# Building a helical binder around an arginine on an archease

An arginine juts from a helix in the middle of this binding site, with an exposed tyrosine and acidic side chains on one side and a stretch of β-strand on the other. The target is a bacterial archease domain-containing protein, and the candidate is a 66-residue, three-helix minibinder.

Target sequence: MSHYTFFDHTADIGVEVKGRTAKVLFVNAVEALFDVMIENKTGGKSAKQHKEITVEGTDVVDLLINFLREILYLFNGEKFITVHCEIIQFANKELQVRLTGESFNSNKHLIKTEIKAVTYSGLTVEKVKAGWRARIIFDV

Starting binder: NIEEEYERIYRELFAKAEEYKNTENREAKRLYFLVEQLLADFAHTRDPFFLRRAKAALDELIRVLQ

Computed backbone of the complex, before any changes:
């Protein structure tokens, strides 16, 4: 009987994200996520779609990771590419966001990197003199 | 032991990965990606909390597709 199995173990991608406010930090984190995953081809058109999401968390760190995980699910599970985020409400334990995006289209979008998960390992969110800073690890 | 449990959950999930990812049952689809996320959390932290949650989510995934 085998006493071992193989599991997925890939090199991580780390990103440092900044924002003058926590809201801006969250929006910029989504931009970073898609910059890792997607390259846009020139000349394409797409119909914009809108979604609203609510995300809960115990603190700002938990809110950020749960937000990014929902955005990642919308891409991986539903092929929705988030283009713009409007944060409607940013409360201590709840985030409400209106998303504008588009469906993945291989004529218009190229997948650069497949992200499987956003991990708590190494995740930081800090208030700094110039605003906010986060370090985020994407599991690929 | 915890490594054997991780390997069992991983294998069971990925044996039917294409079925789970492409189901029209959105609850099941969300559960698939949740299990994948929780397994990654376990792999990076080795905190048994994430493995217990992964097991629970996998059991629910199987249940909703019955």
């Amino acid at each position: 009987m085998s006493h071992y199995t193989f599991f997925d173990h890939t090199a991580d991608i780390g990103v440092e994200v900044k924002g003058r406010t926590a809201k801006v930090l969250f929006v910029n984190a989504v931009e970073a996520l898609f910059d890792v995953m997607i390259e846009n081809k020139t000349g394409g058109k797409s119909a914009k779609q809108h979604k609203e999401i609510t995300v809960e968390g115990t603190d700002v760190v938990d809110l950020l990771i749960n937000f990014l995980r929902e955005i990642l699910y919308l891409f991986n599970g539903e092929k929705f590419i988030t283009v713009h985020c409007e944060i409607i409400q940013f409360a201590n334990k709840e985030l409400q966001v209106r998303l504008t995006g588009e469906s993945f289209n291989s004529n218009k979008h190229l997948i650069k990197t497949e992200i499987k998960a956003v991990t708590y390992s190494g995740l930081t969110v800090e208030k700094v003199k110039a605003g906010w800073r986060a370090r985020i690890i994407f599991d690929v | 032991n915890i490594e054997e449990e991780y390997e069992r959950i991983y294998r069971e999930l990925f044996a039917k990965a294409e079925e789970y990812k492409n189901t029209e049952n959105r609850e099941a689809k969300r559960l698939y990606f949740l299990v994948e996320q929780l397994l990654a959390d376990f792999a990076h932290t080795r905190d048994p909390f994430f493995l217990r949650r992964a097991k629970a989510a996998l059991d629910e995934l199987i249940r909703v597709l019955q």

Every structure here, and every rise, fall or tie in binding, comes from computation rather than measurement.

The binder's second helix makes the initial contacts. Its Arg26, Lys29, Arg30 and Phe33 gather around the target's Tyr73, its Gln37 and Asp41 meet the central target Arg69, and its Ala40 and His44 reach target Asp139. All substitutions are in the binder, and each variant is compared with the reference, the best design up to that point.

## The acidic rim and the central arginine

With R26V and R46E, computed binding drops sharply, and the complex cannot be modelled reliably. Binder Arg26 forms a salt bridge with target Glu78, which a short, uncharged valine cannot reproduce. Position 46 is in a loop with no lasting target contact, so the missing bridge is the more obvious suspect.

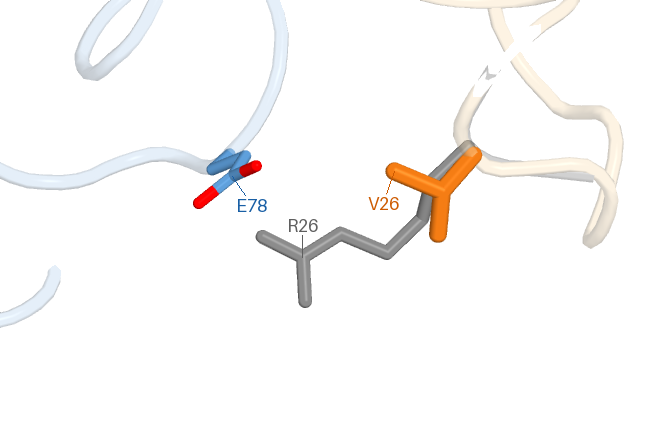
R26V near target Glu78, with the variant laid onto the earlier pose, the old side chain gray, the new one orange and target residues blue. Here and below, any dashes link polar atoms that lie close in one sampled model; the text goes by what most predictions agree on, which may be fewer bonds.

Y6M with Q37W also sends computed binding far down, leaving no trustworthy pose. Binder Gln37 lies against target Arg69 and Ala117, hydrogen bonding to Arg69 and the Val118 backbone. Tryptophan replaces its slim amide with a bulky ring, though the change at Tyr6, off the interface in the first helix, could also matter.

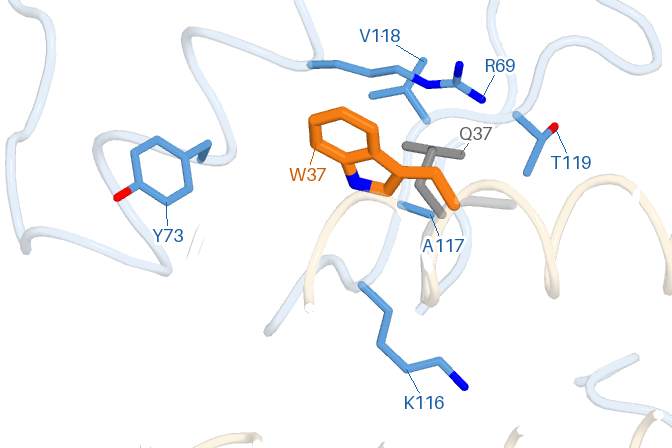
Q37W among target Arg69, Tyr73, Lys116, Ala117, Val118 and Thr119.

Y6H and R30S bring a large fall in computed binding. Binder Arg30 pairs its charge with target Glu70 and rests its stem on Tyr73. Serine is too small and neutral to do either, which may be why placement becomes uncertain, but position 6 has changed as well.

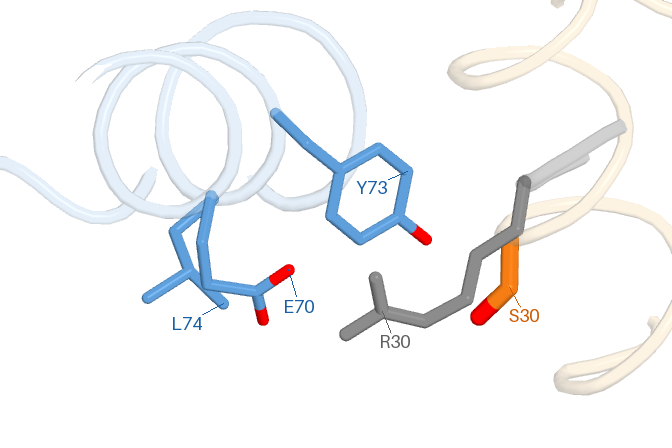
R30S laid onto the earlier pose, with target Glu70, Tyr73 and Leu74.

Combining K29E with Q37A lowers computed binding steeply, again without a dependable model. Binder Lys29 donates a hydrogen bond to the backbone of target Gly77, which glutamate cannot do, and alanine strips away the Gln37 amide. Either loss could be responsible.

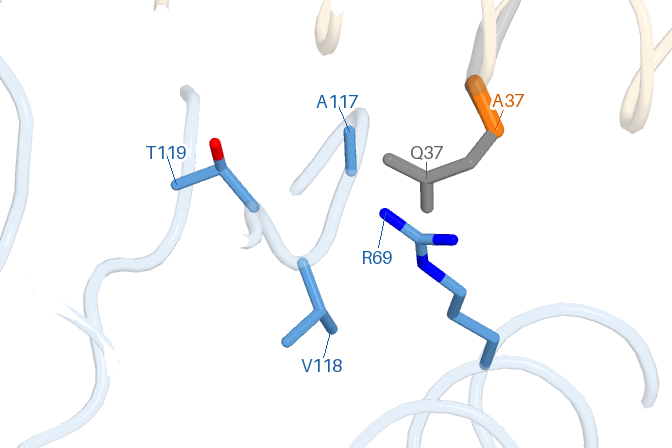
Q37A laid onto the earlier pose, with target Arg69, Ala117, Val118 and Thr119.

For Y10H plus R30E, computed binding plunges. Binder Tyr10 has no regular target partner, while glutamate at 30 would face target Glu70 and turn attraction into repulsion. That is a plausible cause, although no reliable pose confirms it.

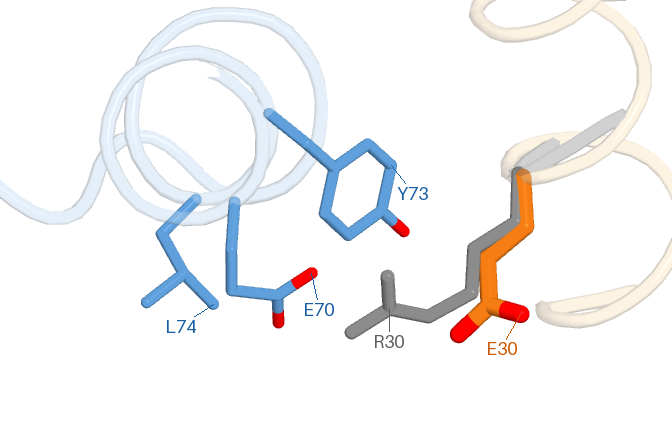
R30E laid onto the earlier pose, with target Glu70, Tyr73 and Leu74.

Pairing E7H with Q37W leaves computed binding about level, and the reference stays. Binder position 7 remains off the interface. The tryptophan gives up glutamine's hydrogen bonds but lies against target Arg69, Tyr73 and Ala117 and bonds to the Lys116 backbone. The ring can apparently fit, so its bulk alone does not explain the result with Y6M.

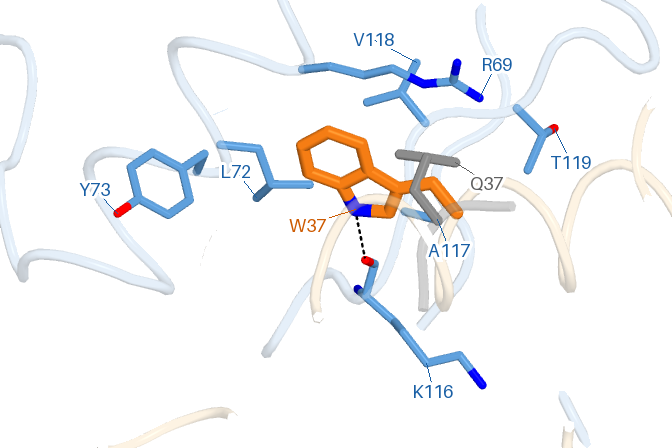
Q37W with target Arg69, Leu72, Tyr73, Lys116, Ala117, Val118 and Thr119.

## Behind the contact face

K16R and L38N together raise computed binding greatly, and this variant becomes the reference. Neither position holds on to the target before or after. Nearby, binder Phe33 moves from target Asn76 and Gly77 to Arg69 and Leu72 while keeping Tyr73, and binder Gln37 adds a hydrogen bond to the target's Lys116 backbone. The effect seems indirect, perhaps a reseating of the second helix, and cannot be assigned to either substitution alone.

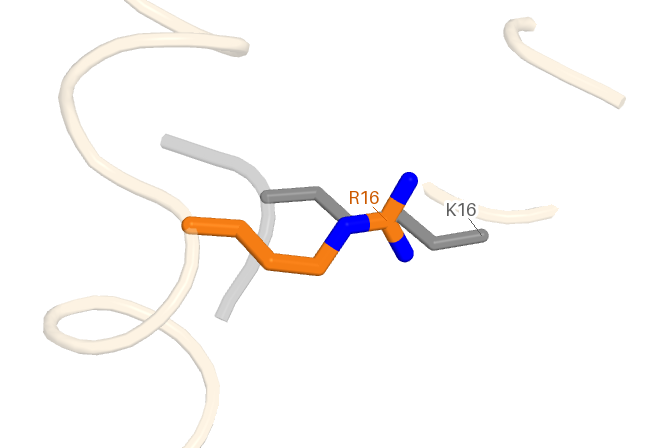
K16R, with no target residue close enough to draw.

## Along the second helix

Q37N with A40Y cuts computed binding heavily, and the model loses any clear placement. Asparagine is a carbon shorter than glutamine and may fall short of the target backbone at Lys116 and Val118. Tyrosine, meanwhile, puts a large ring where binder Ala40 sits snugly against target Asp139.

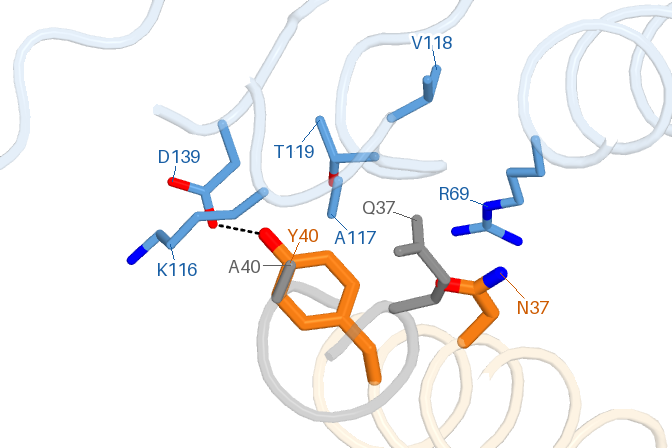
Q37N and A40Y with target Arg69, Lys116, Ala117, Val118, Thr119 and Asp139.

Computed binding goes down with F33W and E36Y. Binder Tyr36 leans on target Lys116 and Ala117, which the glutamate only grazed. However, Trp33 trades target Arg69 and Leu72 for Asn76 and Lys116, and binder Gln37 loses Ala117 and its bond to the Lys116 backbone. The added bulk seems to crowd out existing contacts.

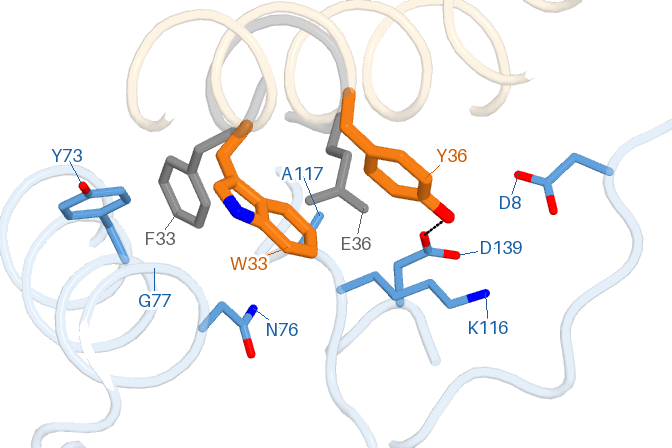
F33W and E36Y with target Asp8, Tyr73, Asn76, Gly77, Lys116, Ala117 and Asp139.

A40Y and T45S also reduce computed binding. The tyrosine covers target Thr119 as well as Asp139, while serine loses the threonine's faint contact with target Ser121. The binder moves, bringing its Phe50 onto target Tyr120 but pulling its His44 from target Thr119, Ser121 and a hydrogen bond it had acquired with Asp12. That exchange may be a net loss.

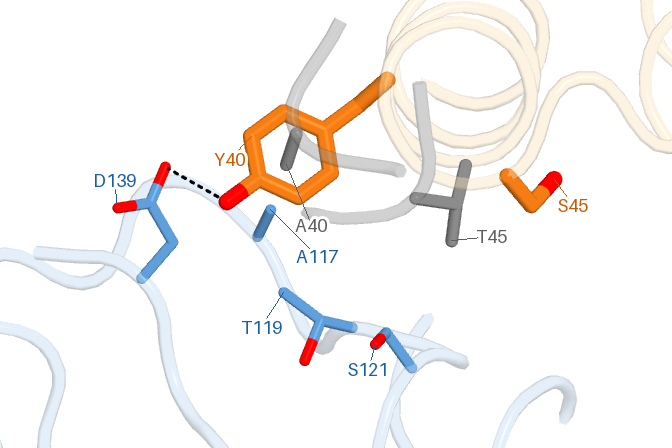
A40Y and T45S with target Ala117, Thr119, Ser121 and Asp139.

With K29P and A40K, computed binding falls a long way. Binder Lys40 forms a salt bridge with target Asp139, but Pro29 keeps only target Tyr73, forfeiting the Gly77 backbone bond, and proline tends to distort a helix. The binder also repositions: its Asp41 loses a bond to the target's Tyr120 backbone, and its His44 leaves target Asp12 and Thr119.

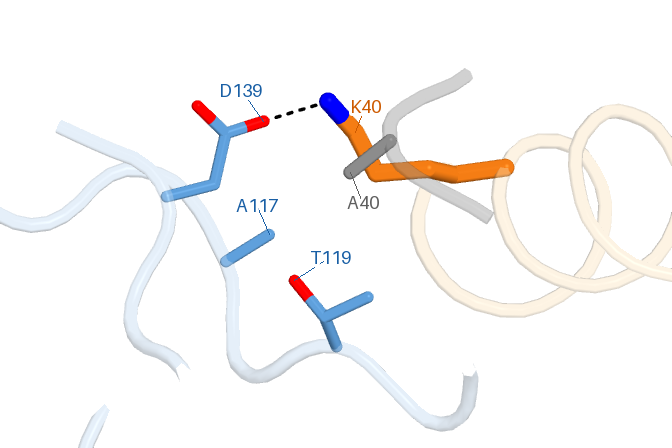
A40K with target Ala117, Thr119 and Asp139.

R26Y with A40K produces another steep decline in computed binding. Binder residue 26 now touches target Glu78 and bonds to Tyr73 through its backbone, but its salt bridge is gone. The Lys40 bridge returns, as do the losses at binder Asp41 and His44. In both lysine variants, binder Phe50 and Arg53 gain target Tyr120 and Asp62, seemingly without making up the deficit.

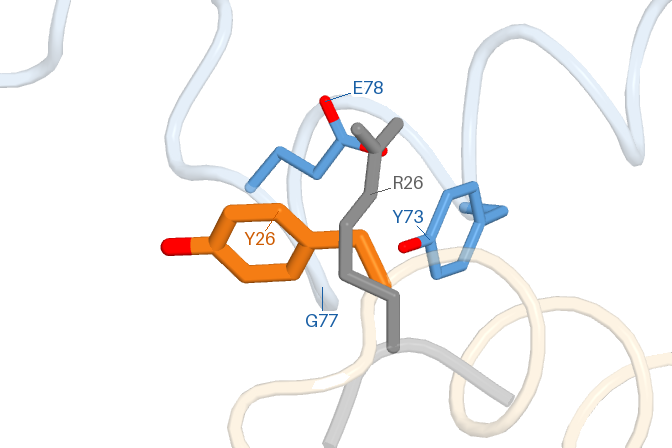
R26Y with target Tyr73, Gly77 and Glu78.

F33H and D41K drive computed binding far down, with no credible pose. Histidine is smaller and more polar than the phenylalanine nestled among target Arg69, Leu72 and Tyr73. Lysine at 41 replaces a salt bridge to target Arg69 with a like charge, so both changes look unfavorable.

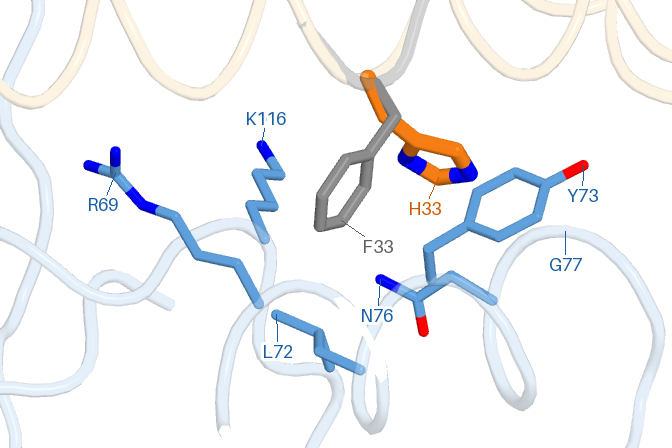
F33H laid onto the earlier pose, with target Arg69, Leu72, Tyr73, Asn76, Gly77 and Lys116.

Introducing K29V and E36F causes a large drop in computed binding and leaves the placement unresolved. Valine lacks the lysine's reach and its side-chain hydrogen bond to target Gly77. Phenylalanine at 36 may crowd target Lys116 and Ala117.

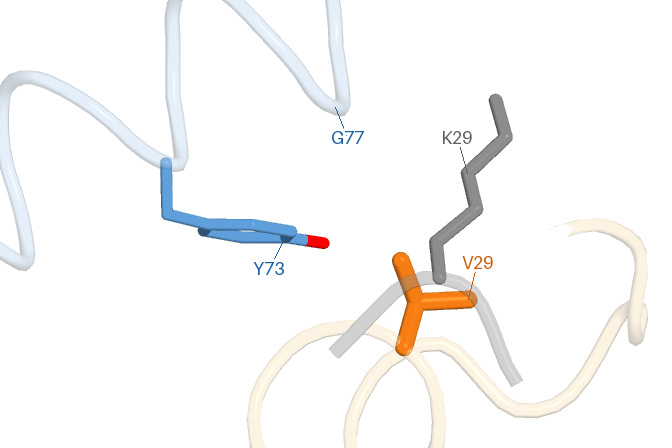
K29V with target Tyr73 and Gly77.

Under E36R and A40R, computed binding sinks sharply. Arginine at 40 could in principle pair with target Asp139, but arginine at 36 brings positive charge near target Lys116. With the pose uncertain, repulsion and crowding are only guesses.

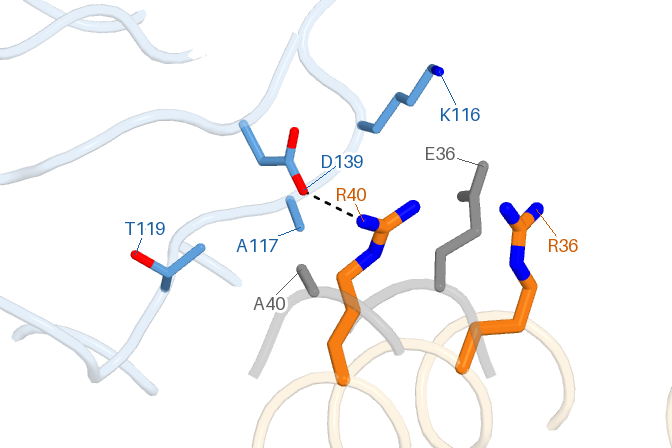
A40R and E36R with target Lys116, Ala117, Thr119 and Asp139.

## The flanking helices and the strand edge

Y6E and A57L lift computed binding, giving a new reference. Binder Tyr6 only brushed target Asp8, and neither new side chain keeps a target contact. The binder resettles so that its third helix engages, with Phe49 on target Thr58 and Phe50 on Tyr120, and its Arg26 backbone bonds to target Tyr73. Binder Ala40 leaves target Asp139, and the Asp41 and His44 bonds to target Tyr120 and Asp12 lapse. Altered packing within the binder is a possible cause.

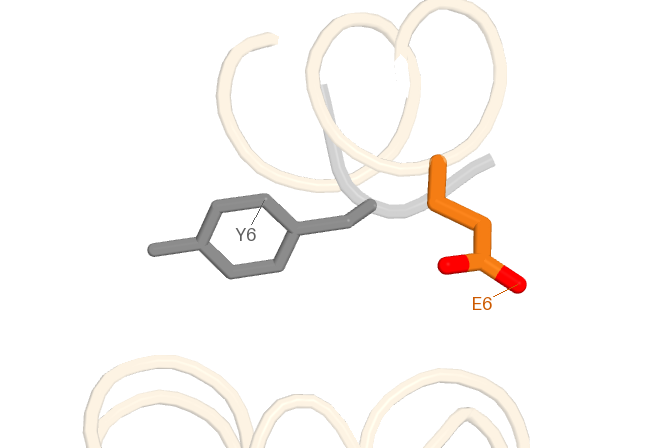
Y6E, with the old binder laid onto the new pose and no target residue close enough to draw.

R53K with L61M takes computed binding down sharply. Binder Arg53 bridges to target Asp62, despite lying near Arg69, whereas lysine makes no lasting contact. Position 61 stays off the interface. The binder slides, and its Phe49 leaves target Thr58. Arginine's longer reach and broad charged tip may be what holds this helix in place.

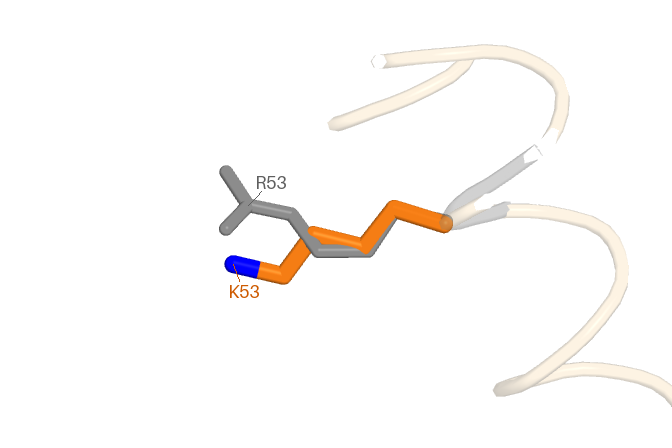
R53K, with the old binder laid onto the new pose and no target residue close enough to draw.

Computed binding goes up with A40K and H44Q, and both are carried into the reference. Neither old side chain has a stable contact in the current pose. Now binder Lys40 bridges to target Asp139, and Gln44 rests against target Ser121. The same bridge accompanied declines earlier, but here binder Arg26 and Lys29 are intact and there are no His44 contacts left to lose. Context probably matters, and the glutamine may share the credit.

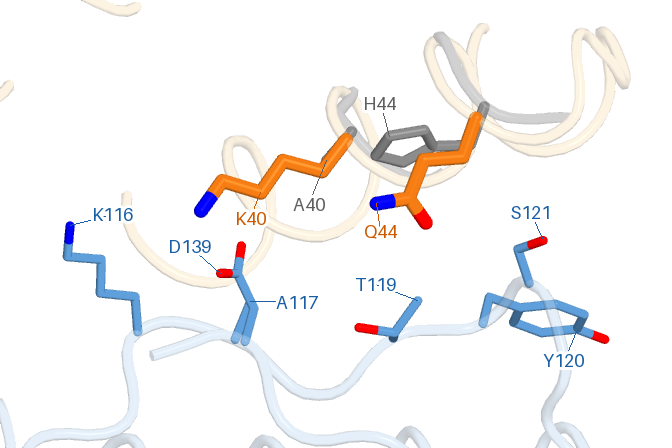
H44Q and A40K with target Lys116, Ala117, Thr119, Tyr120, Ser121 and Asp139.

R30L with F50Y lowers computed binding drastically, and no dependable complex emerges. Leucine might still touch target Tyr73 but cannot pair with Glu70, a limitation shared by serine and glutamate at this position. The hydroxyl added at binder position 50 could also disturb the contact with target Tyr120.

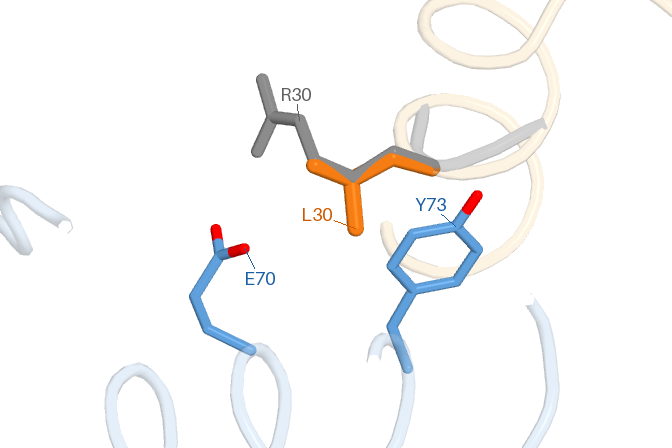
R30L laid onto the earlier pose, with target Glu70 and Tyr73.

## What this surface asks of a binder

The best design carries Y6E, K16R, L38N, A40K, H44Q and A57L. Its computed binding is far above that of the start, and its interface is predicted with confidence.

Final binder: NIEEEEERIYRELFARAEEYKNTENREAKRLYFLVEQNLKDFAQTRDPFFLRRAKALLDELIRVLQ

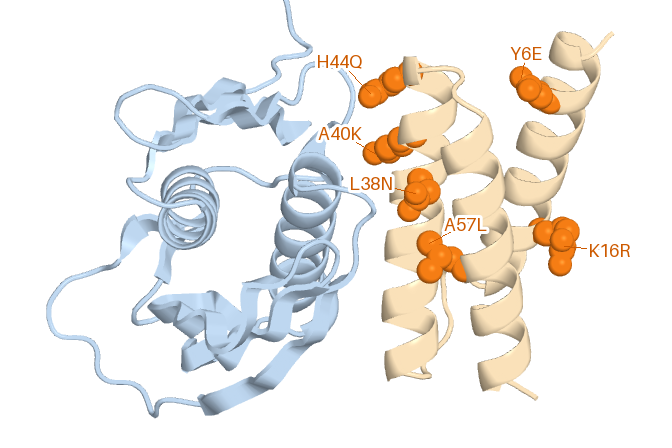
The final complex, with the target pale blue, the binder pale orange and the side chains that differ from the start as orange spheres.

Because substitutions came in pairs, the preferences at individual positions are inferences. At the acidic rim, the predictions favor long, positive binder side chains: Arg26 for target Glu78, Arg30 for Glu70 and Tyr73, and Lys29 for the Gly77 backbone. In the center, they favor binder Phe33 against target Arg69, Leu72 and Tyr73, Asp41 opposite Arg69, and Gln37 reaching the strand backbone, where tryptophan can at best break even in these variants.

Farther along, the favored arrangement has binder Lys40 and Gln44 together at target Asp139 and Ser121. The third helix supplies Phe49 and Phe50 for target Thr58 and Tyr120, and Arg53 for Asp62.

The predictions argue against removing or reversing the established charge pairs, shortening residue 37, putting proline in the contact helix, or adding bulk at 36. They also favor exploring positions behind the contact face, since the largest computed gain comes from substitutions that make no lasting contact with the target.